# Editing an antibody against an Acinetobacter DUF4222 protein

The target is a DUF4222 domain-containing protein from Acinetobacter: MLEQSEKYDFLIGDVVVLTKQCRNFYSNDLFEIKGKATQRLWSIKSSNHLIIVATNEIRSASVAELQAKRRLTKAEQALAEVS

The starting antibody Fv, numbered sequentially along each chain: VH: QVQLPESGPRLVKPSETLSLTCSVSGESINNDKEWWTWIRQHPGKGLEWIGNIGPDDDTNYSPSLKTRLTISIDTSKNQFYLRLNSATAADTAVYYCARDSEITYGDIYPYFAMDVWGQGTTVTVSS VL: DIVMTQSPLSLPVTPGEPASISCRSSQSSLDEEGFLGFDWYLQKPGQSPQLLIYLASRRASGVPDRFSGSGSGTYFTLKISRVEAEDVGVYYCMQESVDENTFGQGTKVEIK

Structure prediction before any mutation:
């Protein structure tokens, strides 16, 4: 479970997943930050997609998500964190 | 219809803080989608972007003003603010606020543009 | 710092004739696949600025189809196919980059 109150800066190569704010596109892929398009927009790539998203449409992938190689639900992340 | 009146002191003394309020009417500020922007126009000159604030209080500031600049938002008052410390005569300008809305919603990707502007307020920095 | 250079700075026009304004950025476009973060604004006499073109080429709501935008990389153009008296004012290009947003100096369009 992630805190949503803090500003987040991403770096090229960071692994991210889509958040619920991303309404234009649905995927459980892990994405890699390819670059910043503007102050507010990012270019991200997975094995299946290359898309442009806003900052609040992504978040860092958790360790559990990196291991699963996909975005996890809150319940799935909670189970992985208990291990 | 959305309106963005700017308000604050019209005269600021050198070294003091320039403080302005943009009051949003006609809609509620949406903290997870919209950006809110400050722009100024020096006498007889063009437009200068100052900075913006968006989701999760994410801010971007003009590099030339960054060390003196704070932009903040209060959704309960439906307002956002500009503070510019250590004012000088070079800060004399008309100040505009703008709504920086997602203009391509549901199209290709989120793109933001300043589609609504305030009427502007003149601030003079002088002793 | 990014410098946006508009040309011309002053553009006297005759109604009914075409007009063209260019904008050149000191920095290259961010993405080869699109023109991200490039807009045009019009400030009519005595008014606040208004959005005219976004994403280099898309007209904002209510903007007549005589306005068109184009360009790529560091060079962008706004064209008015047939100027009308209501088109007078100062036109500004703006680039959104990773570091800052920058307006051009403005092009004053006026009836000669």
């Amino acid at each position: 479970m992630l805190e949503q109150s803090e500003k987040y800066d991403f770096l090229i190569g960071d692994v991210v997943v889509l958040t619920k704010q991303c309404r234009n596109f649905y995927s459980n892929d892990l994405f890699e930050i390819k670059g910043k398009a503007t102050q507010r927009l990012w270019s991200i790539k997975s094995s299946n997609h290359l898309i442009i998203v806003a900052t609040n449409e992504i978040r860092s992938a958790s360790v559990a998500e990196l291991q699963a190689k996909r975005r996890l639900t809150k319940a799935e992340q909670a189970l992985a964190e208990v291990s | 219809q959305v309106q963005l009146p700017e308000s604050g002191p019209r005269l600021v003394k050198p070294s003091e803080t320039l403080s302005l309020t943009c009051s949003v009417s006609g809609e509620s500020i949406n903290n997870d989608k919209e950006w809110w922007t400050w722009i100024r126009q020096h006498p007889g000159k063009g437009l200068e972007w100052i900075g913006n604030i968006g989701p999760d209080d994410d801010t971007n500031y003009s590099p030339s003003l960054k060390t003196r600049l704070t932009i903040s938002i209060d959704t309960s008052k439906n307002q956002f603010y500009l503070r510019l410390n250590s004012a000088t005569a070079a800060d004399t300008a008309v100040y505009y606020c703008a709504r920086d809305s997602e203009i391509t919603y549901g199209d290709i990707y989120p793109y933001f543009a300043m589609d609504v502007w305030g009427q502007g307020t003149t601030v003079t920095v002088s002793s | 710092d990014i410098v946006m250079t508009q040309s011309p700075l002053s553009l006297p026009v005759t109604p009914g004739e075409p007009a063209s304004i260019s904008c050149r950025s000191s920095q290259s476009s961010l993405d080869e696949e699109g023109f991200l973060g490039f807009d045009w604004y019009l400030q009519k006499p005595g008014q606040s600025p208004q959005l005219l073109i976004y994403l280099a080429s898309r007209r904002a709501s209510g903007v007549p189809d005589r306005f068109s935008g184009s360009g790529s990389g560091t060079y962008f153009t706004l064209k008015i196919s047939r100027v009308e008296a209501e088109d007078v004012g100062v036109y500004y290009c703006m680039q959104e980059s990773v570091d800052e947003n920058t307006f051009g100096q403005g092009t004053k369009v006026e009836i000669k």

All structures and effects described here are a model's predictions, plausible but untested by experiment.

## The CDR3 loops and their neighbors

What happens with isoleucine in place of heavy Tyr109 and serine in place of light Asn101?

The variant is predicted to bind worse than the starting design, which remains the current lead. In CDR-H3, tyrosine lies against target Leu41 and Ile52, whereas the smaller isoleucine reaches only Ile52. Covering less of this hydrophobic patch may outweigh the gains, which include a hydrogen bond from light Ser101 to target Gln39.

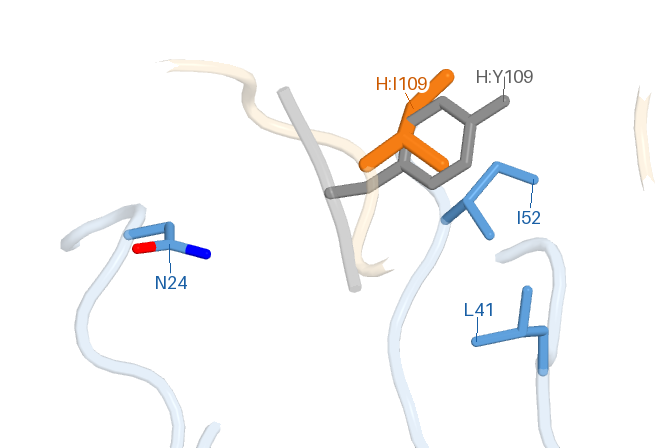
Isoleucine (orange) in place of heavy Tyr109 (gray), with target Asn24, Leu41 and Ile52 in blue. Here and below, any dashes link polar atoms that lie close in one sampled model; only those that persist from model to model count as bonds in the text.

What about methionine in place of heavy Phe112, leucine in place of light Gly37 and glutamine in place of light Asn101?

This combination comes out far behind in the prediction. No reliable pose emerges, so the new contacts are unknown. Phe112 rests against target Arg40 in the current lead, while the other two residues make little or no contact, so losing the ring is a plausible cause.

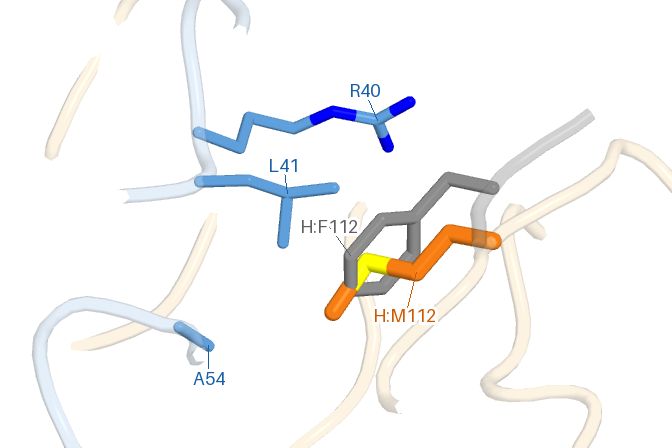
Methionine in place of heavy Phe112, near target Arg40, Leu41 and Ala54.

How does the design fare with tyrosine in place of heavy Pro55 and aspartate in place of heavy Pro110?

The modelled interaction gets weaker. Heavy position 55 still touches target Asn56. Asp110 trades proline's packing against target Ala54 for a backbone hydrogen bond with target Ile52, but brings a negative charge near target Glu57, which probably repels it.

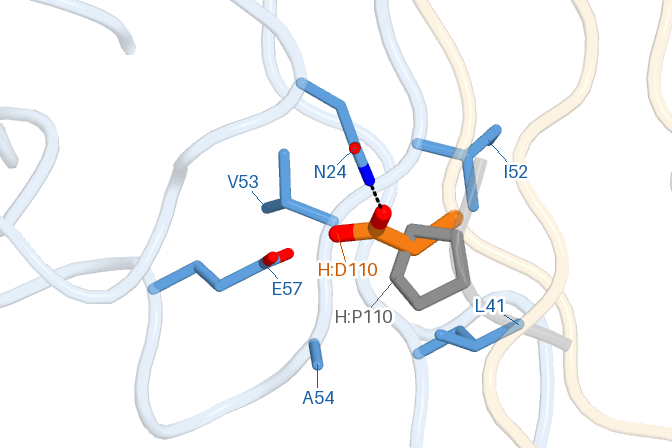
Aspartate in place of heavy Pro110, with target residues including Ile52, Ala54 and Glu57.

What follows from valine in place of heavy Gly106 and glutamine in place of heavy Phe112?

The pair is predicted to destabilize the complex greatly. The model cannot place this variant with confidence. A branched residue may distort the loop where Gly106 hydrogen-bonds through its backbone to target Asn24, and the ring beside target Arg40 is again gone.

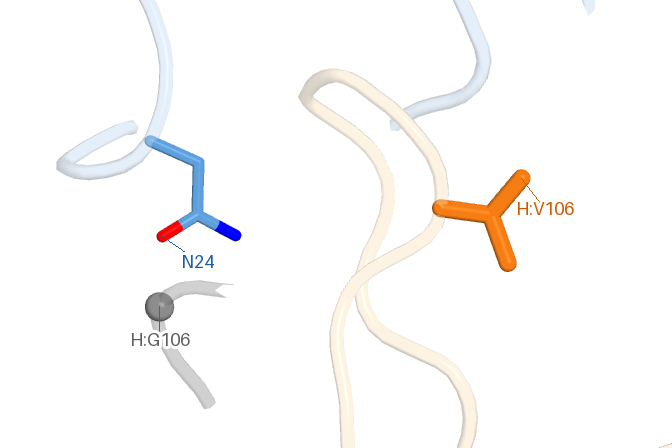
Valine in place of heavy Gly106, overlaid on the current lead's pose near target Asn24.

And leucine in place of heavy Tyr111, with arginine in place of light Ser97?

By the score, this variant is far inferior, and its binding position is uncertain. Tyr111 has no stable target contact, but Ser97 pairs its backbone with that of target Gln39. A bulky arginine might upset that pairing, or the tyrosine might support the shape of CDR-H3.

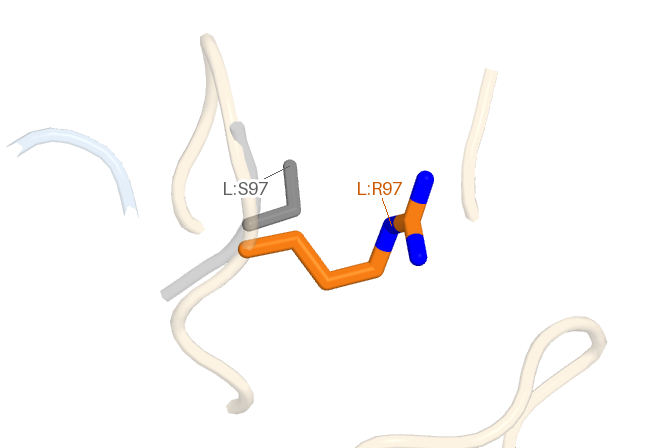
Arginine in place of light Ser97, with no target residue close enough to be drawn.

What is the effect of glutamate in place of heavy Tyr111, isoleucine in place of light Leu30 and proline in place of light Val98?

Predicted binding is worse. Valine touches target Lys36 and Thr38, while proline keeps only Lys36, and heavy Pro55 leaves target Asn56. Ile30 reaches target Ala37 and Glu111 grazes target Leu41, apparently without compensating.

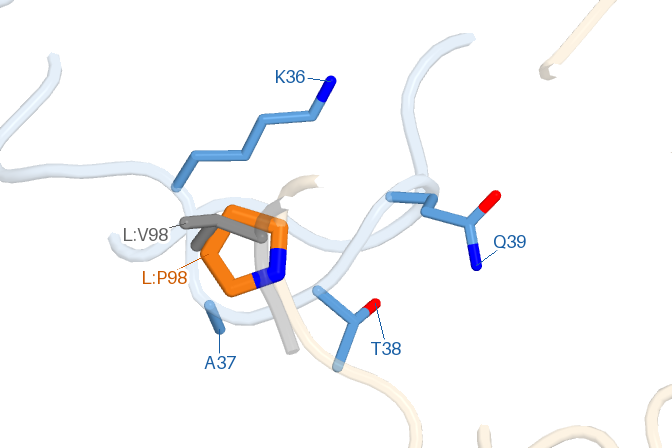
Proline in place of light Val98, beside target Lys36 through Gln39.

## Charged and polar contacts

What comes of arginine in place of both light Glu96 and light Asn101?

The modelled interaction gets much weaker, leaving no dependable pose. Glu96 lies against target Thr38 and forms a salt bridge with target Arg40. Removing that acid and adding positive charges nearby probably turns attraction into repulsion.

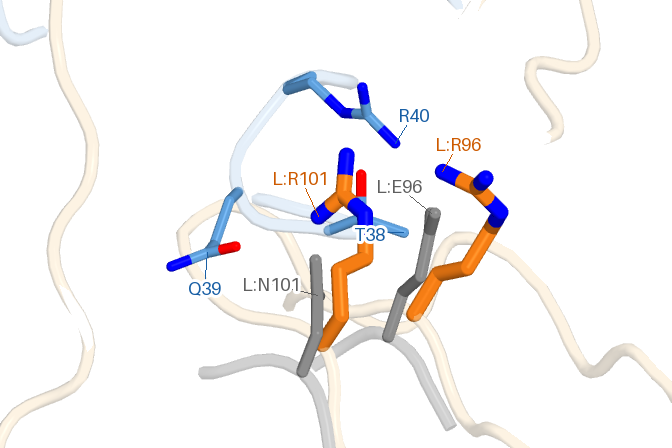
Arginines in place of light Glu96 and Asn101, overlaid on the current lead's pose near target Thr38, Gln39 and Arg40.

How about lysine in place of heavy Asp56 and aspartate in place of light Glu96?

This variant comes out behind in the prediction. The shorter acid retains both contacts, with target Thr38 and Arg40, and adds a hydrogen bond to the backbone of target Gln39. Lys56 loses only a faint touch on target Asn56, so the contacts do not explain the decline.

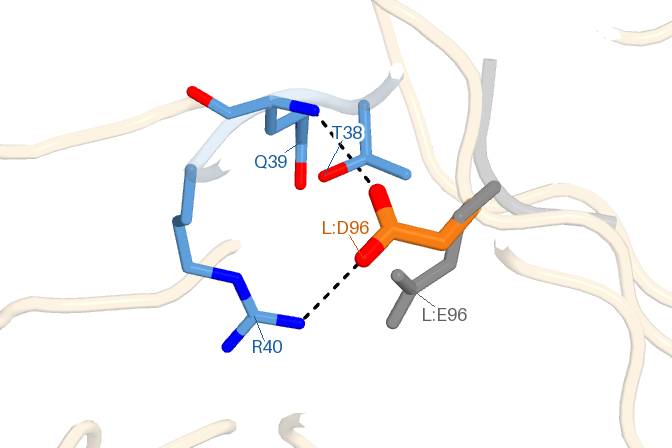
Aspartate in place of light Glu96, with target Thr38, Gln39 and Arg40.

What happens with lysine in place of heavy Asn52 and threonine in place of heavy Tyr105?

The variant is predicted to bind far worse, and its pose is unresolved. Asn52 only brushes target Gln39 and Arg40, as Tyr105 does target Arg23. Lysine may be unwelcome so near the positive Arg40, though neither edit is tested alone.

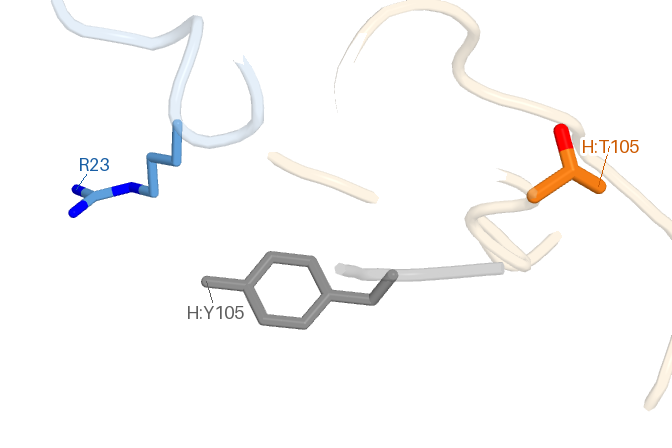
Threonine in place of heavy Tyr105, overlaid on the current lead's pose near target Arg23.

Where do asparagine in place of heavy Asp58 and serine in place of heavy Gly106 leave the design?

It is inferior by the score, so the starting design is still the current lead. In CDR-H2, neutral Asn58 gives up the salt bridge with target Lys7 and leans on target Tyr8, while Ser106 loses glycine's backbone hydrogen bond to target Asn24. New contacts, including a hydrogen bond from heavy Tyr105 to target Glu57, seem insufficient to offset this.

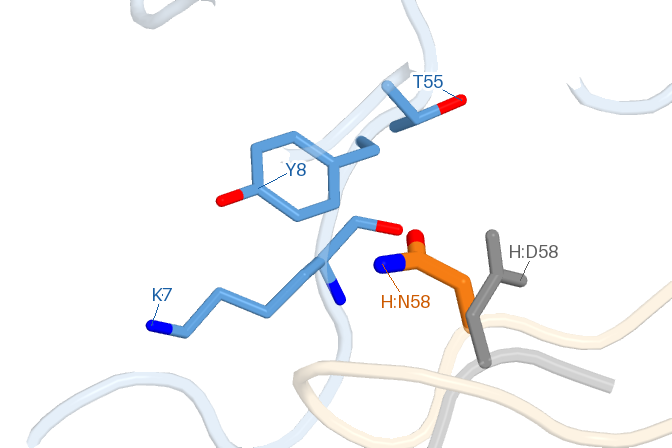
Asparagine in place of heavy Asp58, near target Lys7, Tyr8 and Thr55.

## The target's strands and the Phe25 loop

What do proline in place of light Gly37 and alanine in place of light Val98 do?

Together they are predicted to stabilize the complex, and both enter the current lead. Alanine keeps target Lys36 but releases target Thr38, which Pro37 now covers from CDR-L1, where glycine made no lasting contact. Heavy Lys33 also gains a salt bridge with target Glu57 and a hydrogen bond to the backbone of target Gln21, so part of the benefit may be indirect.

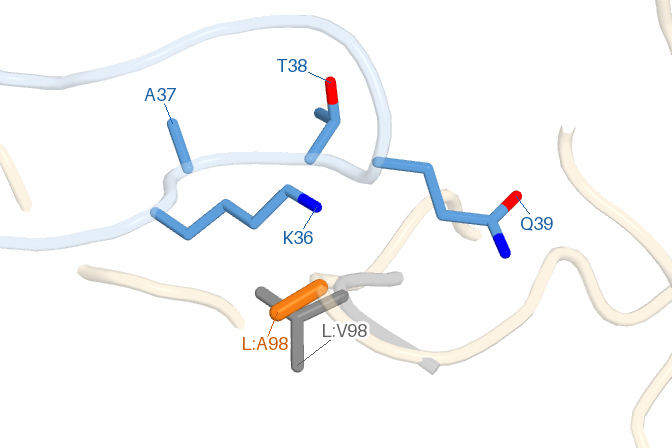
Alanine in place of light Val98, beside target Lys36 through Gln39.

What about leucine in place of heavy Asp107 and serine in place of light Ala98?

The prediction puts this variant behind the current lead. Serine still meets target Lys36, and leucine loses only a marginal contact with target Asn24. The cost may lie with heavy Lys33, which loses both new bonds and sits near the like charge of target Arg23.

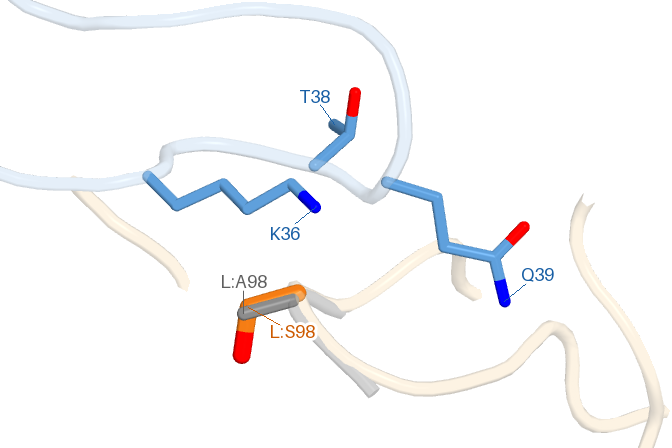
Serine in place of light Ala98, with target Lys36, Thr38 and Gln39.

How do methionine in place of heavy Tyr109 and phenylalanine in place of light Leu30 compare?

The modelled interaction gets stronger, making this the current lead. Methionine preserves tyrosine's contact with target Ile52. Where Leu30 touched only target Ala37, the larger ring also spans target Ser43 and Ile52. Broader coverage of these strands is a likely explanation, although the two edits cannot be separated.

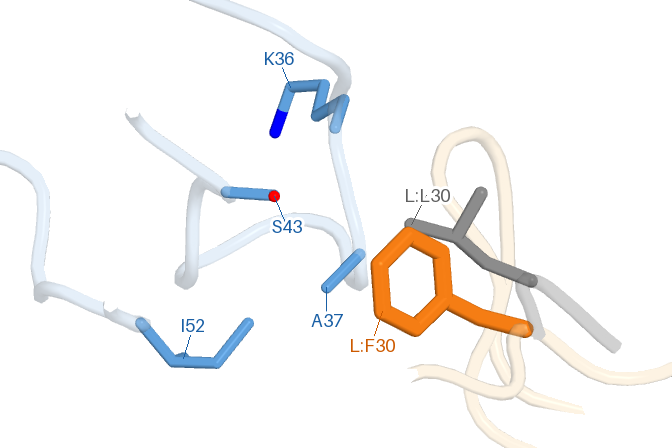
Phenylalanine in place of light Leu30, near target Lys36, Ala37, Ser43 and Ile52.

What results from tyrosine in place of heavy Ile108 and glutamate in place of light Asp99?

Predicted binding is about the same, and neither edit is kept. Tyrosine lies against target Phe25 as isoleucine did. Glutamate retains the hydrogen bond to target Gln39, which uses the binder's backbone and so may tolerate a longer side chain. Heavy Asp107 loses a backbone hydrogen bond to target Asn24.

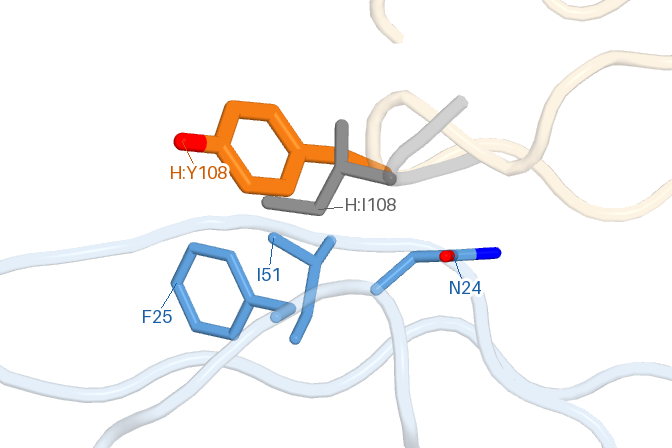
Tyrosine in place of heavy Ile108, with target Asn24, Phe25 and Ile51.

And tyrosine in place of heavy Ile108, with leucine in place of both light Phe35 and light Ala98?

This variant is superior by the score, and all three edits join the current lead. Leu98 extends alanine's contact with target Lys36 to Ala37 and Thr38, while Leu35 gives up target Ala37 but holds target Leu41 and Ile52. Tyr108 now meets target Asn24 as well as Phe25. Since the same tyrosine brought no gain alongside light Glu99, the leucines may matter more, but that is not isolated.

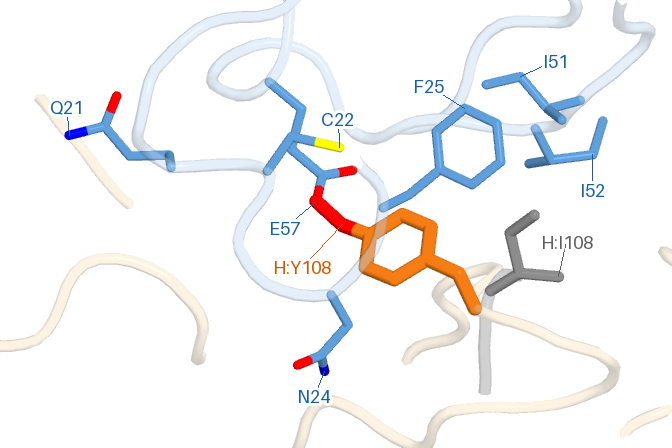
Tyrosine in place of heavy Ile108, among target residues including Asn24, Phe25, Ile51 and Ile52.

## The whole interface

That variant is the best overall, predicted to bind far better than the start and with a confidently modelled interface. It carries heavy Tyr108 and Met109 and light Phe30, Leu35, Pro37 and Leu98: VH: QVQLPESGPRLVKPSETLSLTCSVSGESINNDKEWWTWIRQHPGKGLEWIGNIGPDDDTNYSPSLKTRLTISIDTSKNQFYLRLNSATAADTAVYYCARDSEITYGDYMPYFAMDVWGQGTTVTVSS VL: DIVMTQSPLSLPVTPGEPASISCRSSQSSFDEEGLLPFDWYLQKPGQSPQLLIYLASRRASGVPDRFSGSGSGTYFTLKISRVEAEDVGVYYCMQESLDENTFGQGTKVEIK

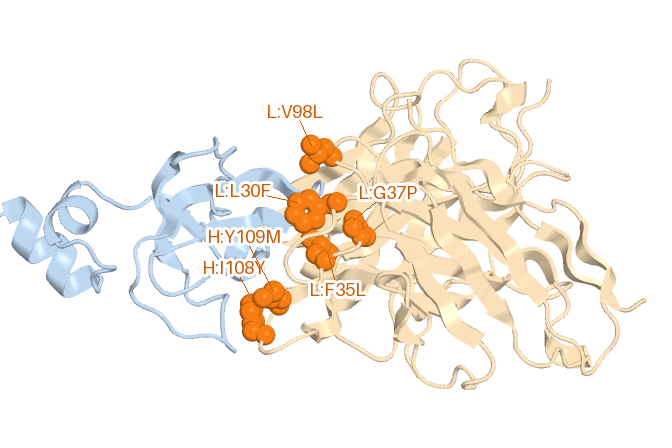
The final complex, with the target pale blue, the binder pale orange and the side chains that differ from the start as orange spheres.

What does this target want from a binder?

The predictions favor nonpolar coverage of its strands. Light Phe30, Pro37 and Leu98 share the stretch from target Lys36 to Thr38, while light Leu35 and heavy Met109 and Pro110 cover target Leu41 and Ile51 through Ala54. Either isoleucine or tyrosine at heavy position 108 suits target Phe25.

Around target Arg40, they favor acids at heavy Asp100 and light Glu96 and aromatic rings at heavy Trp35 and Phe112. Next door, target Gln39 is held by the backbones of light Ser97 and Asp99.

They disfavor added positive charge near target Gln39 and Arg40, an acid at heavy position 110, and replacement of heavy Gly106, Tyr111 or Phe112. Because every variant combines edits, each of these preferences remains an inference.